Client: Which surface of the target, a DsrE family protein from Bacteroidota, does my nanobody cover?

Target: MKKLVLFIALLLGCMFQTQAQALAQPEYNDPDKPTTIGIIISTNDEETIWNVMRFANYSIEWGNKVSIFLLGKGVEIEGLSQTNKDIKEQVDKYLDLDGTIYGCQVCFQSRKQTNKICKLGCIQDMYDVVKKNKVVLTF

Starting nanobody: QVQLQESGGGLVQPGGSLRLSCAASGTVVEYRTMGWYRQAPGKERELVASITADEKLKYAESVEGRFTISRDNVKNTLYLQMNSLKPEDTAMYYCRDFPRNSWGQGTQVTVSS

Predicted structure:
């Protein structure tokens, strides 16, 4: 009985490993497979913000899930979109694509700044953007 | 290289229905924002419907409630179900892969009595 049980366990173990490897390999090796991208924006530089938003929108069109957290000076994107039509266009597109965007609540409050574009977030939301995404970019 | 092949167009009476298909290769319909556009004679090409990877749907106001965009990920094919067709829907219909800005050759839809 012990030798038969060990033999069956080895056969089952080999079968399981083969199935798991076959199911996982195409996903890991497909460069066109969508991924998850976290973006932290901490700058108010208009050229940088414009290009980051273009990248975010392009990434969504490729099927990636994108999450943005606005930190520090990054919360100023709301005001910049009021005076820079190119930034406004990209921000509006991001929202139309249901892109996720959070803003640092303390950073908005300390600036007495209005917010029409993002969910107000806390440190937990920033942690989630970093922890739950396979690729994280900071600007 | 992306290749998109539309089919399913034709002549139909007002109130009728058609289902357009777009067979795709070189792209993965499940993973991409895809859409249908149309161009009537003398008009600019206009968005009819789009679908994102997360299945966010968008429709032109003129077709909402009558048209349905969908996809079959196994067949790698995009669809447009067109119900309650009107003469104003007469146009060449194109499939588009948004990130590569790739277009099919089009399929003609003609709605007349």
């Amino acid at each position: 009985m012990k030798k038969l049980v060990l033999f069956i366990a080895l056969l089952l173990g080999c079968m399981f490993q083969t199935q798991a490897q076959a199911l996982a390999q195409p996903e890991y090796n497909d460069p066109d497979k969508p991924t998850t991208i976290g973006i932290i924006i901490s700058t108010n530089d208009e050229e940088t913000i414009w290009n980051v938003m273009r990248f975010a929108n392009y990434s969504i069109e490729w099927g990636n899930k994108v999450s943005i957290f606005l930190l520090g000076k990054g919360v100023e994107i709301e005001g910049l979109s009021q005076t820079n039509k190119d930034i406004k266009e990209q921000v509006d597109k991001y929202l139309d694509l249901d892109g996720t965007i959070y803003g640092c609540q303390v950073c908005f409050q300390s600036r007495k700044q209005t917010n029409k574009i993002c969910k107000l977030g806390c440190i937990q939301d920033m942690y989630d953007v970093v922890k739950k995404n396979k690729v994280v970019l900071t600007f | 290289q992306v290749q998109l092949q539309e089919s399913g167009g034709g002549l139909v009476q007002p109130g009728g229905s058609l289902r357009l298909s777009c067979a795709a290769s070189g792209t993965v319909v499940e993973y991409r924002t895809m859409g249908w556009y149309r161009q009537a004679p003398g008009k600019e090409r206009e968005l009819v419907a789009s679908i994102t990877a997360d299945e966010k749907l968008k429709y032109a106001e003129s077709v909402e409630g009558r048209f349905t965009i969908s996809r079959d990920n196994v067949k790698n094919t995009l669809y447009l179900q067109m119900n309650s067709l009107k003469p104003e829907d007469t146009a060449m219909y194109y499939c588009r892969d948004f990130p590569r800005n790739s277009w099919g050759q089009g399929t003609q839809v003609t709605v007349s009595s």

Consultant: A helix bearing Ile60, Glu61 and Trp62, the turn at Gly63, and nearby stretches around Pro34 and Asp98. Numbering is sequential along each chain, not an antibody scheme. All structures and outcomes here are computed, not measured.

Client: Could p.Tyr31Thr + p.Lys56Tyr weaken the interaction?

Consultant: In CDR1, Tyr31 lies against target Lys33 and Pro34, its backbone hydrogen-bonded to Gly63; in CDR2, Lys56 meets target Asp98. Yes, weakening is predicted. The mutant has no reliable pose, so neither mutation can be singled out.

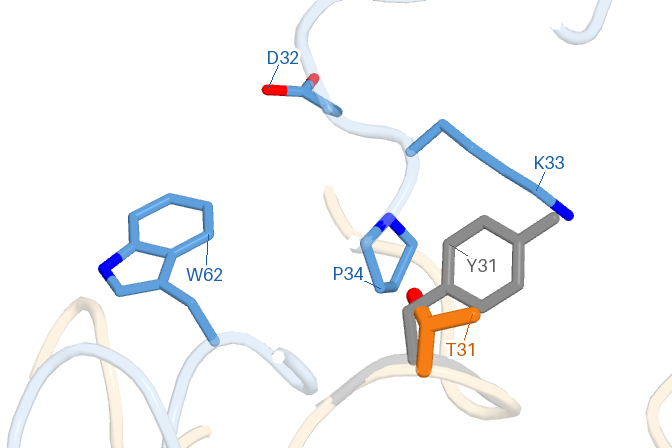
The p.Tyr31Thr site near target Lys33 and Pro34, overlaid on the baseline pose, with the old side chain gray, the new orange and the target blue. Here and below, any dashes link polar atoms that lie close in one sampled model; the discussion ignores those that don't recur across predictions.

Client: How would you categorise p.Ala53Tyr + p.Pro99Asp?

Consultant: Ala53 in CDR2 touches target Gly63; Pro99 in CDR3 rests on target Glu61 and Trp62. Affinity-reducing, by prediction. Its placement is uncertain, though aspartate could repel Glu61 and tyrosine could crowd the turn.

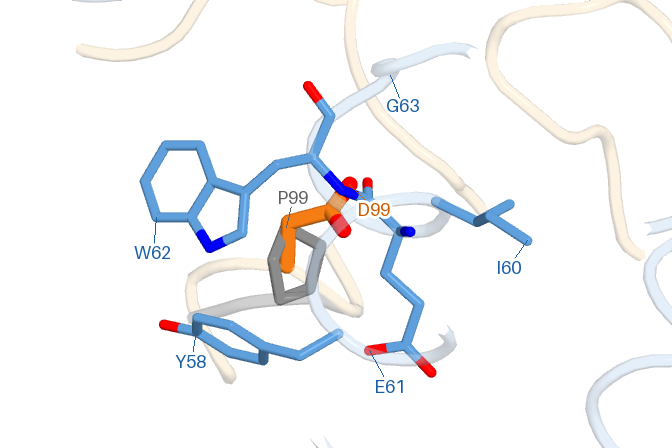
The p.Pro99Asp site near target Glu61 and Trp62, overlaid on the baseline pose.

Client: I'm worried p.Thr33Pro + p.Thr52Ser might wreck binding. Should I be?

Consultant: Thr33 in CDR1 contacts target Glu61, sharing a backbone hydrogen bond; Thr52 in CDR2 only grazes target Leu97. Yes, binding is predicted to worsen. No dependable pose emerges, but proline lacks the amide hydrogen that bond may need.

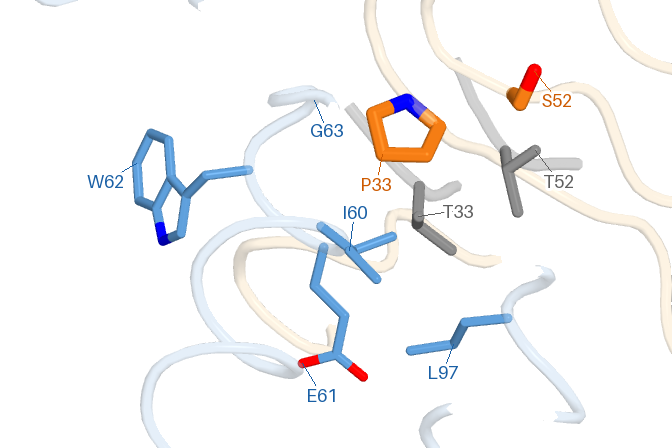
The p.Thr33Pro + p.Thr52Ser sites with target Glu61 and Leu97.

Client: Does p.Thr33Arg + p.Pro99Val retain less affinity than the baseline?

Consultant: Both original residues touch target Glu61, and Pro99 also meets Trp62. Yes, it is expected to retain less. The pose is unresolved; arginine might fit poorly, or CDR3 might miss proline's rigidity.

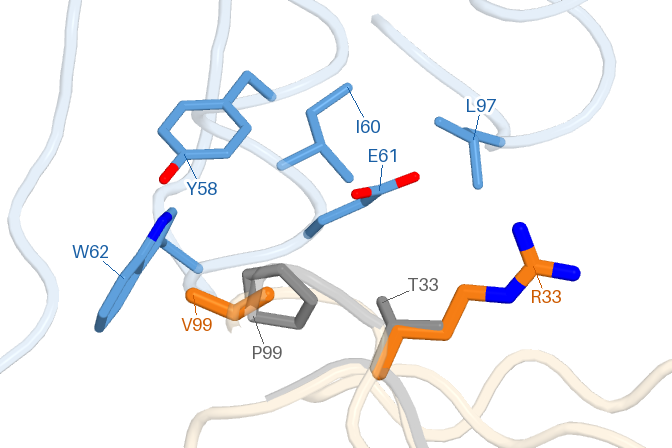
The p.Thr33Arg + p.Pro99Val sites near target Glu61 and Trp62, overlaid on the baseline pose.

Client: Would p.Arg32Val be worth keeping?

Consultant: Arg32 in CDR1 lies against target Trp62 and hydrogen-bonds to the backbones of target Asp32 and Trp62. No, predicted binding declines. The new contacts are uncertain, but valine's side chain cannot donate those bonds.

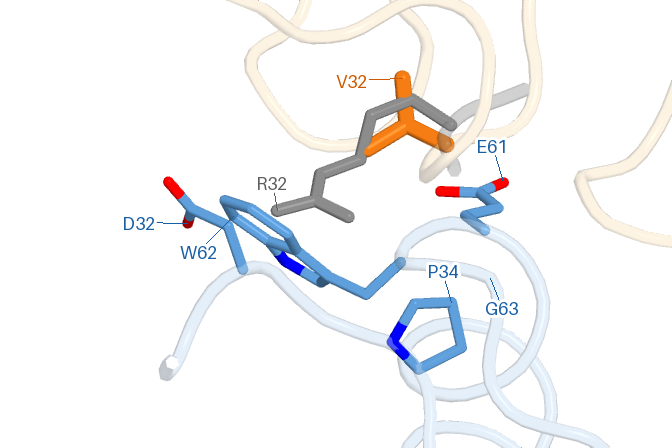
The p.Arg32Val site with target Asp32 and Trp62.

Client: Could p.Arg32Ile weaken the interaction?

Consultant: It replaces the same arginine, which links target Asp32 and Trp62. Yes, it likely weakens it, again without a trustworthy pose. Extra hydrocarbon apparently cannot replace the polar tip.

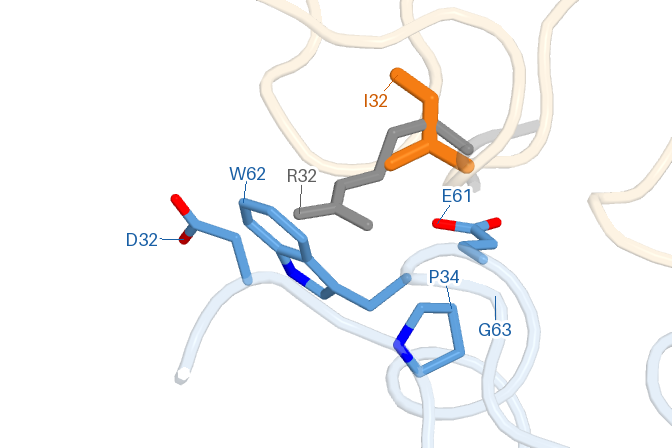
The p.Arg32Ile site with target Asp32, Pro34 and Trp62.

Client: Which category fits p.Tyr31Leu + p.Arg32Gly?

Consultant: These neighbours cover target Asp32 through Pro34, plus Trp62 and Gly63. It is predicted to be affinity-reducing. No firm pose results; losing arginine might suffice, leaving leucine's effect unknown.

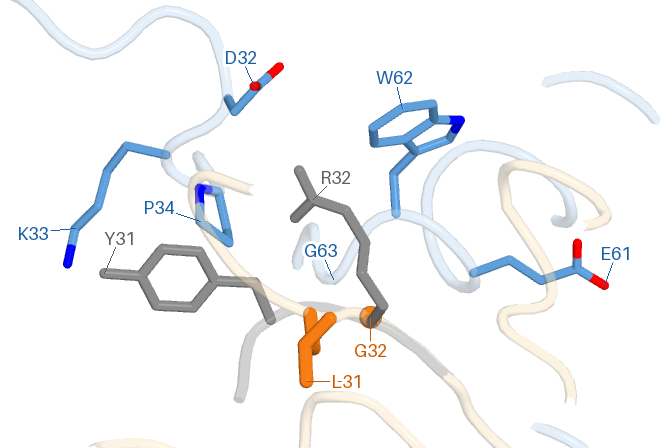
The p.Tyr31Leu + p.Arg32Gly sites near target Pro34 and Trp62, overlaid on the baseline pose.

Client: Should I worry about p.Phe98Tyr?

Consultant: Phe98 in CDR3 leans on target Glu61. No, it should enhance predicted binding, so this becomes the baseline. Tyrosine keeps that contact. Its hydroxyl may suit the polar surroundings, but no new bond explains the gain.

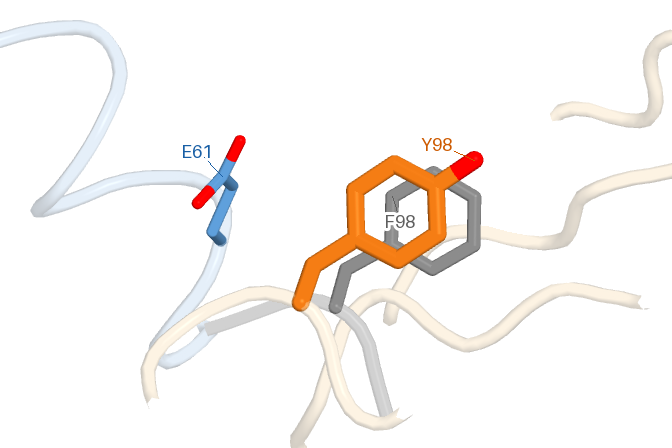
The p.Phe98Tyr site with target Glu61.

Client: Does p.Asp54Trp + p.Lys56Trp retain less affinity than that baseline?

Consultant: Asp54 in CDR2 has no consistent target contact; Lys56 now touches target Asp96 and forms a salt bridge with Asp98. No, it is predicted to hold far more, and both mutations carry forward.

Trp54 lies against target Ile60, Lys65 and Asp98, hydrogen-bonding to the last, while Trp56 covers Leu97 and Asp98. Binder Thr33 gains a bond to target Ile60's backbone, though Tyr31 loses its bond to Gly63. The broad rings probably bury enough surface to outweigh the lost salt bridge, but their shares are unknown.

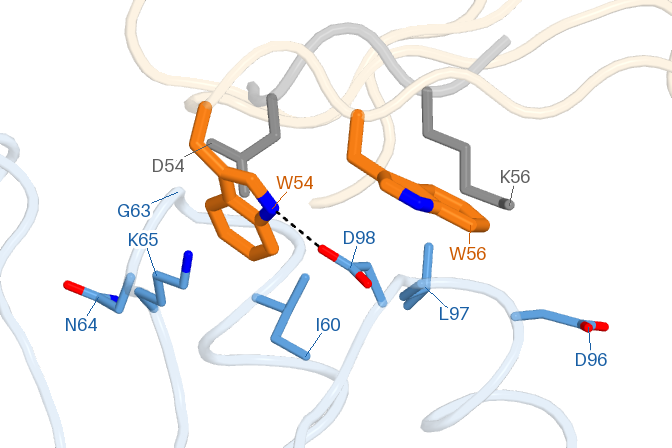
The p.Asp54Trp + p.Lys56Trp sites with target Ile60, Lys65, Leu97 and Asp98.

Client: Would p.Val28Asp + p.Thr33Leu be worth adopting?

Consultant: Val28 in CDR1 makes no lasting target contact; Thr33 bonds to the backbones of target Ile60 and Glu61. Yes, predicted binding improves, and both join the baseline.

Leu33 gives up the Ile60 bond, keeps the Glu61 contacts and reaches target Leu97, while binder Tyr31 regains its Gly63 bond. Asp28 stays off the interface, so leucine's hydrophobic contact is the likelier cause, though it isn't isolated.

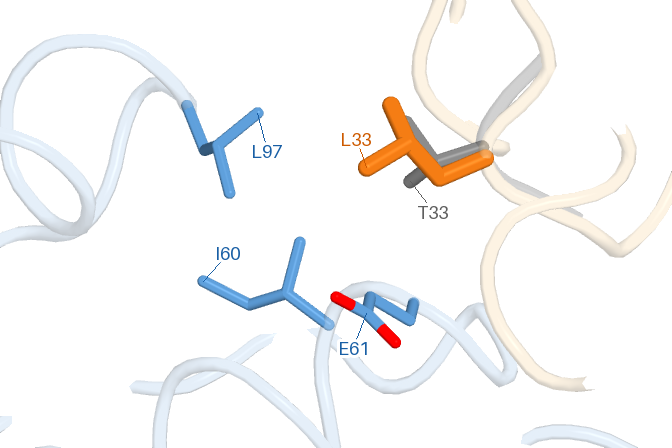
The p.Thr33Leu site with target Ile60, Glu61 and Leu97.

Client: Could p.Arg32Ile + p.Ser50Trp weaken the interaction?

Consultant: Arg32 still bonds to target Asp32 and Trp62; Ser50 in CDR2 has no stable contact. Yes, a large weakening is predicted. Ile32 touches Trp62 without either bond. Trp50 reaches target Asp96 and Leu97, but binder Trp54 stops resting on Asp98. The added ring evidently fails to compensate and may disturb its neighbours.

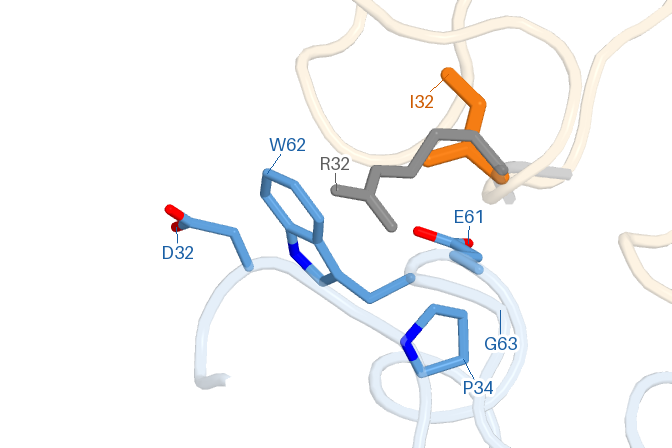
The p.Arg32Ile site with target Asp32, Trp62 and Gly63.

Client: How would you classify p.Tyr31Phe + p.Arg100Gly?

Consultant: Tyr31 contacts target Pro34 and bonds to Gly63; Arg100 in CDR3 lies against target Trp62. Strongly affinity-reducing, in the predictions. Phe31 keeps only Pro34, Gly100 loses contact, and binder Arg32 loses its bonds to the target backbone. Either mutation might loosen the arrangement around Trp62.

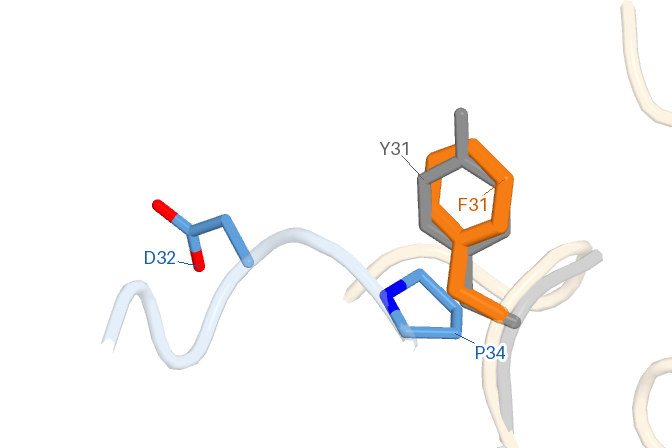
The p.Tyr31Phe site with target Asp32 and Pro34.

Client: Might p.Trp54Asn + p.Lys58Arg wreck binding?

Consultant: Trp54 spans target Ile60, Lys65 and Asp98; Lys58 in CDR2 forms a salt bridge with target Asp96. Yes, binding is predicted to worsen greatly, with no convincing pose. Arginine preserves the charge, so I suspect the lost ring, without proof.

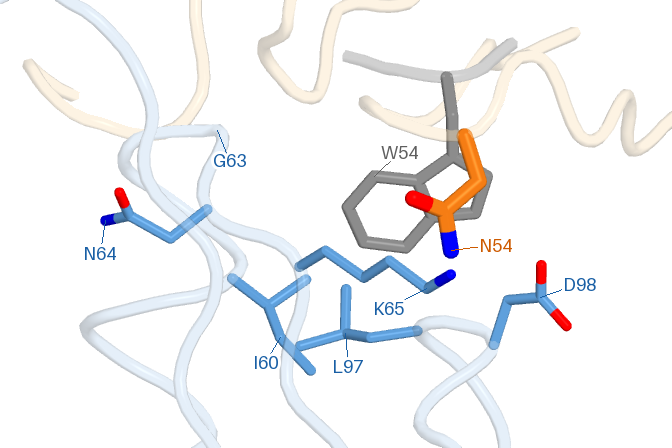
The p.Trp54Asn site with target Ile60, Lys65 and Asp98.

Client: Does p.Leu33Val + p.Trp56Lys retain less affinity than the baseline?

Consultant: Leu33 meets target Glu61 and Leu97; Trp56 covers Leu97 and Asp98 and bonds to Asp96's backbone. Yes, it is modelled to retain less. Val33 keeps leucine's contacts and adds Ile60, but Lys56 touches only Asp98, and binder Trp54 loses Ile60 and Asp98. This suggests Trp56 helps seat Trp54, although valine could contribute to the decline.

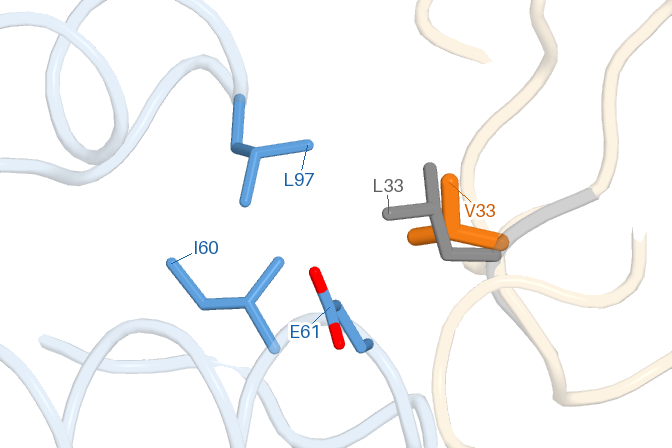
The p.Leu33Val site with target Ile60, Glu61 and Leu97.

Client: Would p.Arg32Lys be worth keeping?

Consultant: Arg32 grips the target backbone at Asp32 and Trp62. No, predicted binding declines. Lys32 still touches Trp62 but makes neither bond, and binder Tyr31 loses its Gly63 bond. Charge alone seems insufficient; arginine's branched, hydrogen-bonding tip probably matters.

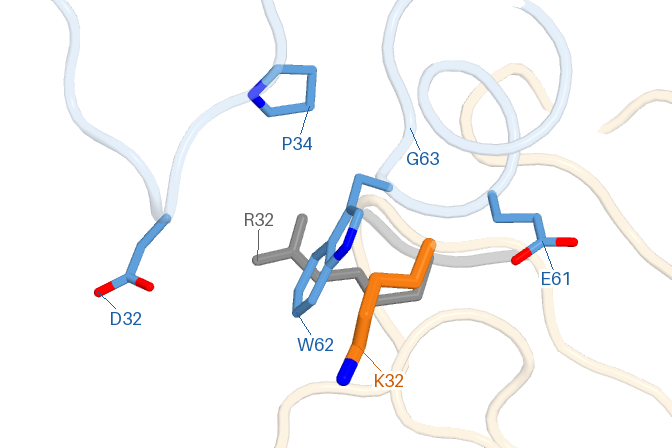
The p.Arg32Lys site with target Asp32, Glu61 and Trp62.

Client: Which design is best overall?

Consultant: The one carrying p.Val28Asp + p.Thr33Leu + p.Asp54Trp + p.Lys56Trp + p.Phe98Tyr. It is predicted to bind far better than the start, with a confidently modelled interface.

Final nanobody: QVQLQESGGGLVQPGGSLRLSCAASGTDVEYRLMGWYRQAPGKERELVASITAWEWLKYAESVEGRFTISRDNVKNTLYLQMNSLKPEDTAMYYCRDYPRNSWGQGTQVTVSS

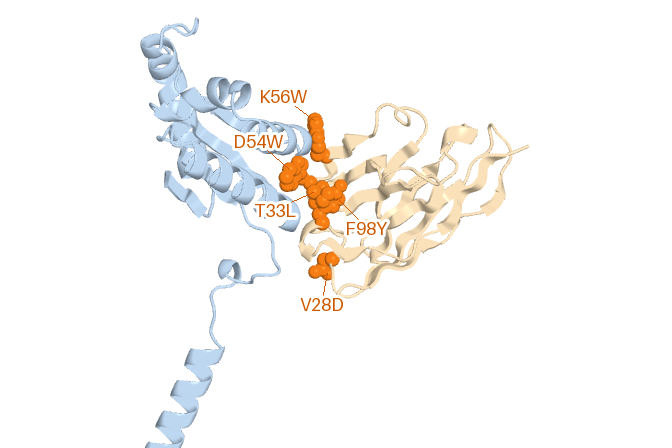
The whole final complex, with the target pale blue, the binder pale orange and the changed side chains as orange spheres.

Client: So what does this target want from a binder?

Consultant: The predictions favor arginine at binder position 32, bonding to the target backbone, and leucine at 33, reaching target Leu97 while preserving the Glu61 backbone bond. They favor tryptophans at 54 and 56 over the target patch formed by Ile60, Lys65, Leu97 and Asp98, and tyrosine at 98 beside target Glu61. Binder Tyr31, Ala53, Lys58, Pro99 and Arg100 complete the interface, though none is tested alone.

They argue against replacing Arg32, even with lysine, and, on evidence from paired mutations, against shrinking either tryptophan, putting proline or arginine at 33, or removing Arg100's side chain from target Trp62.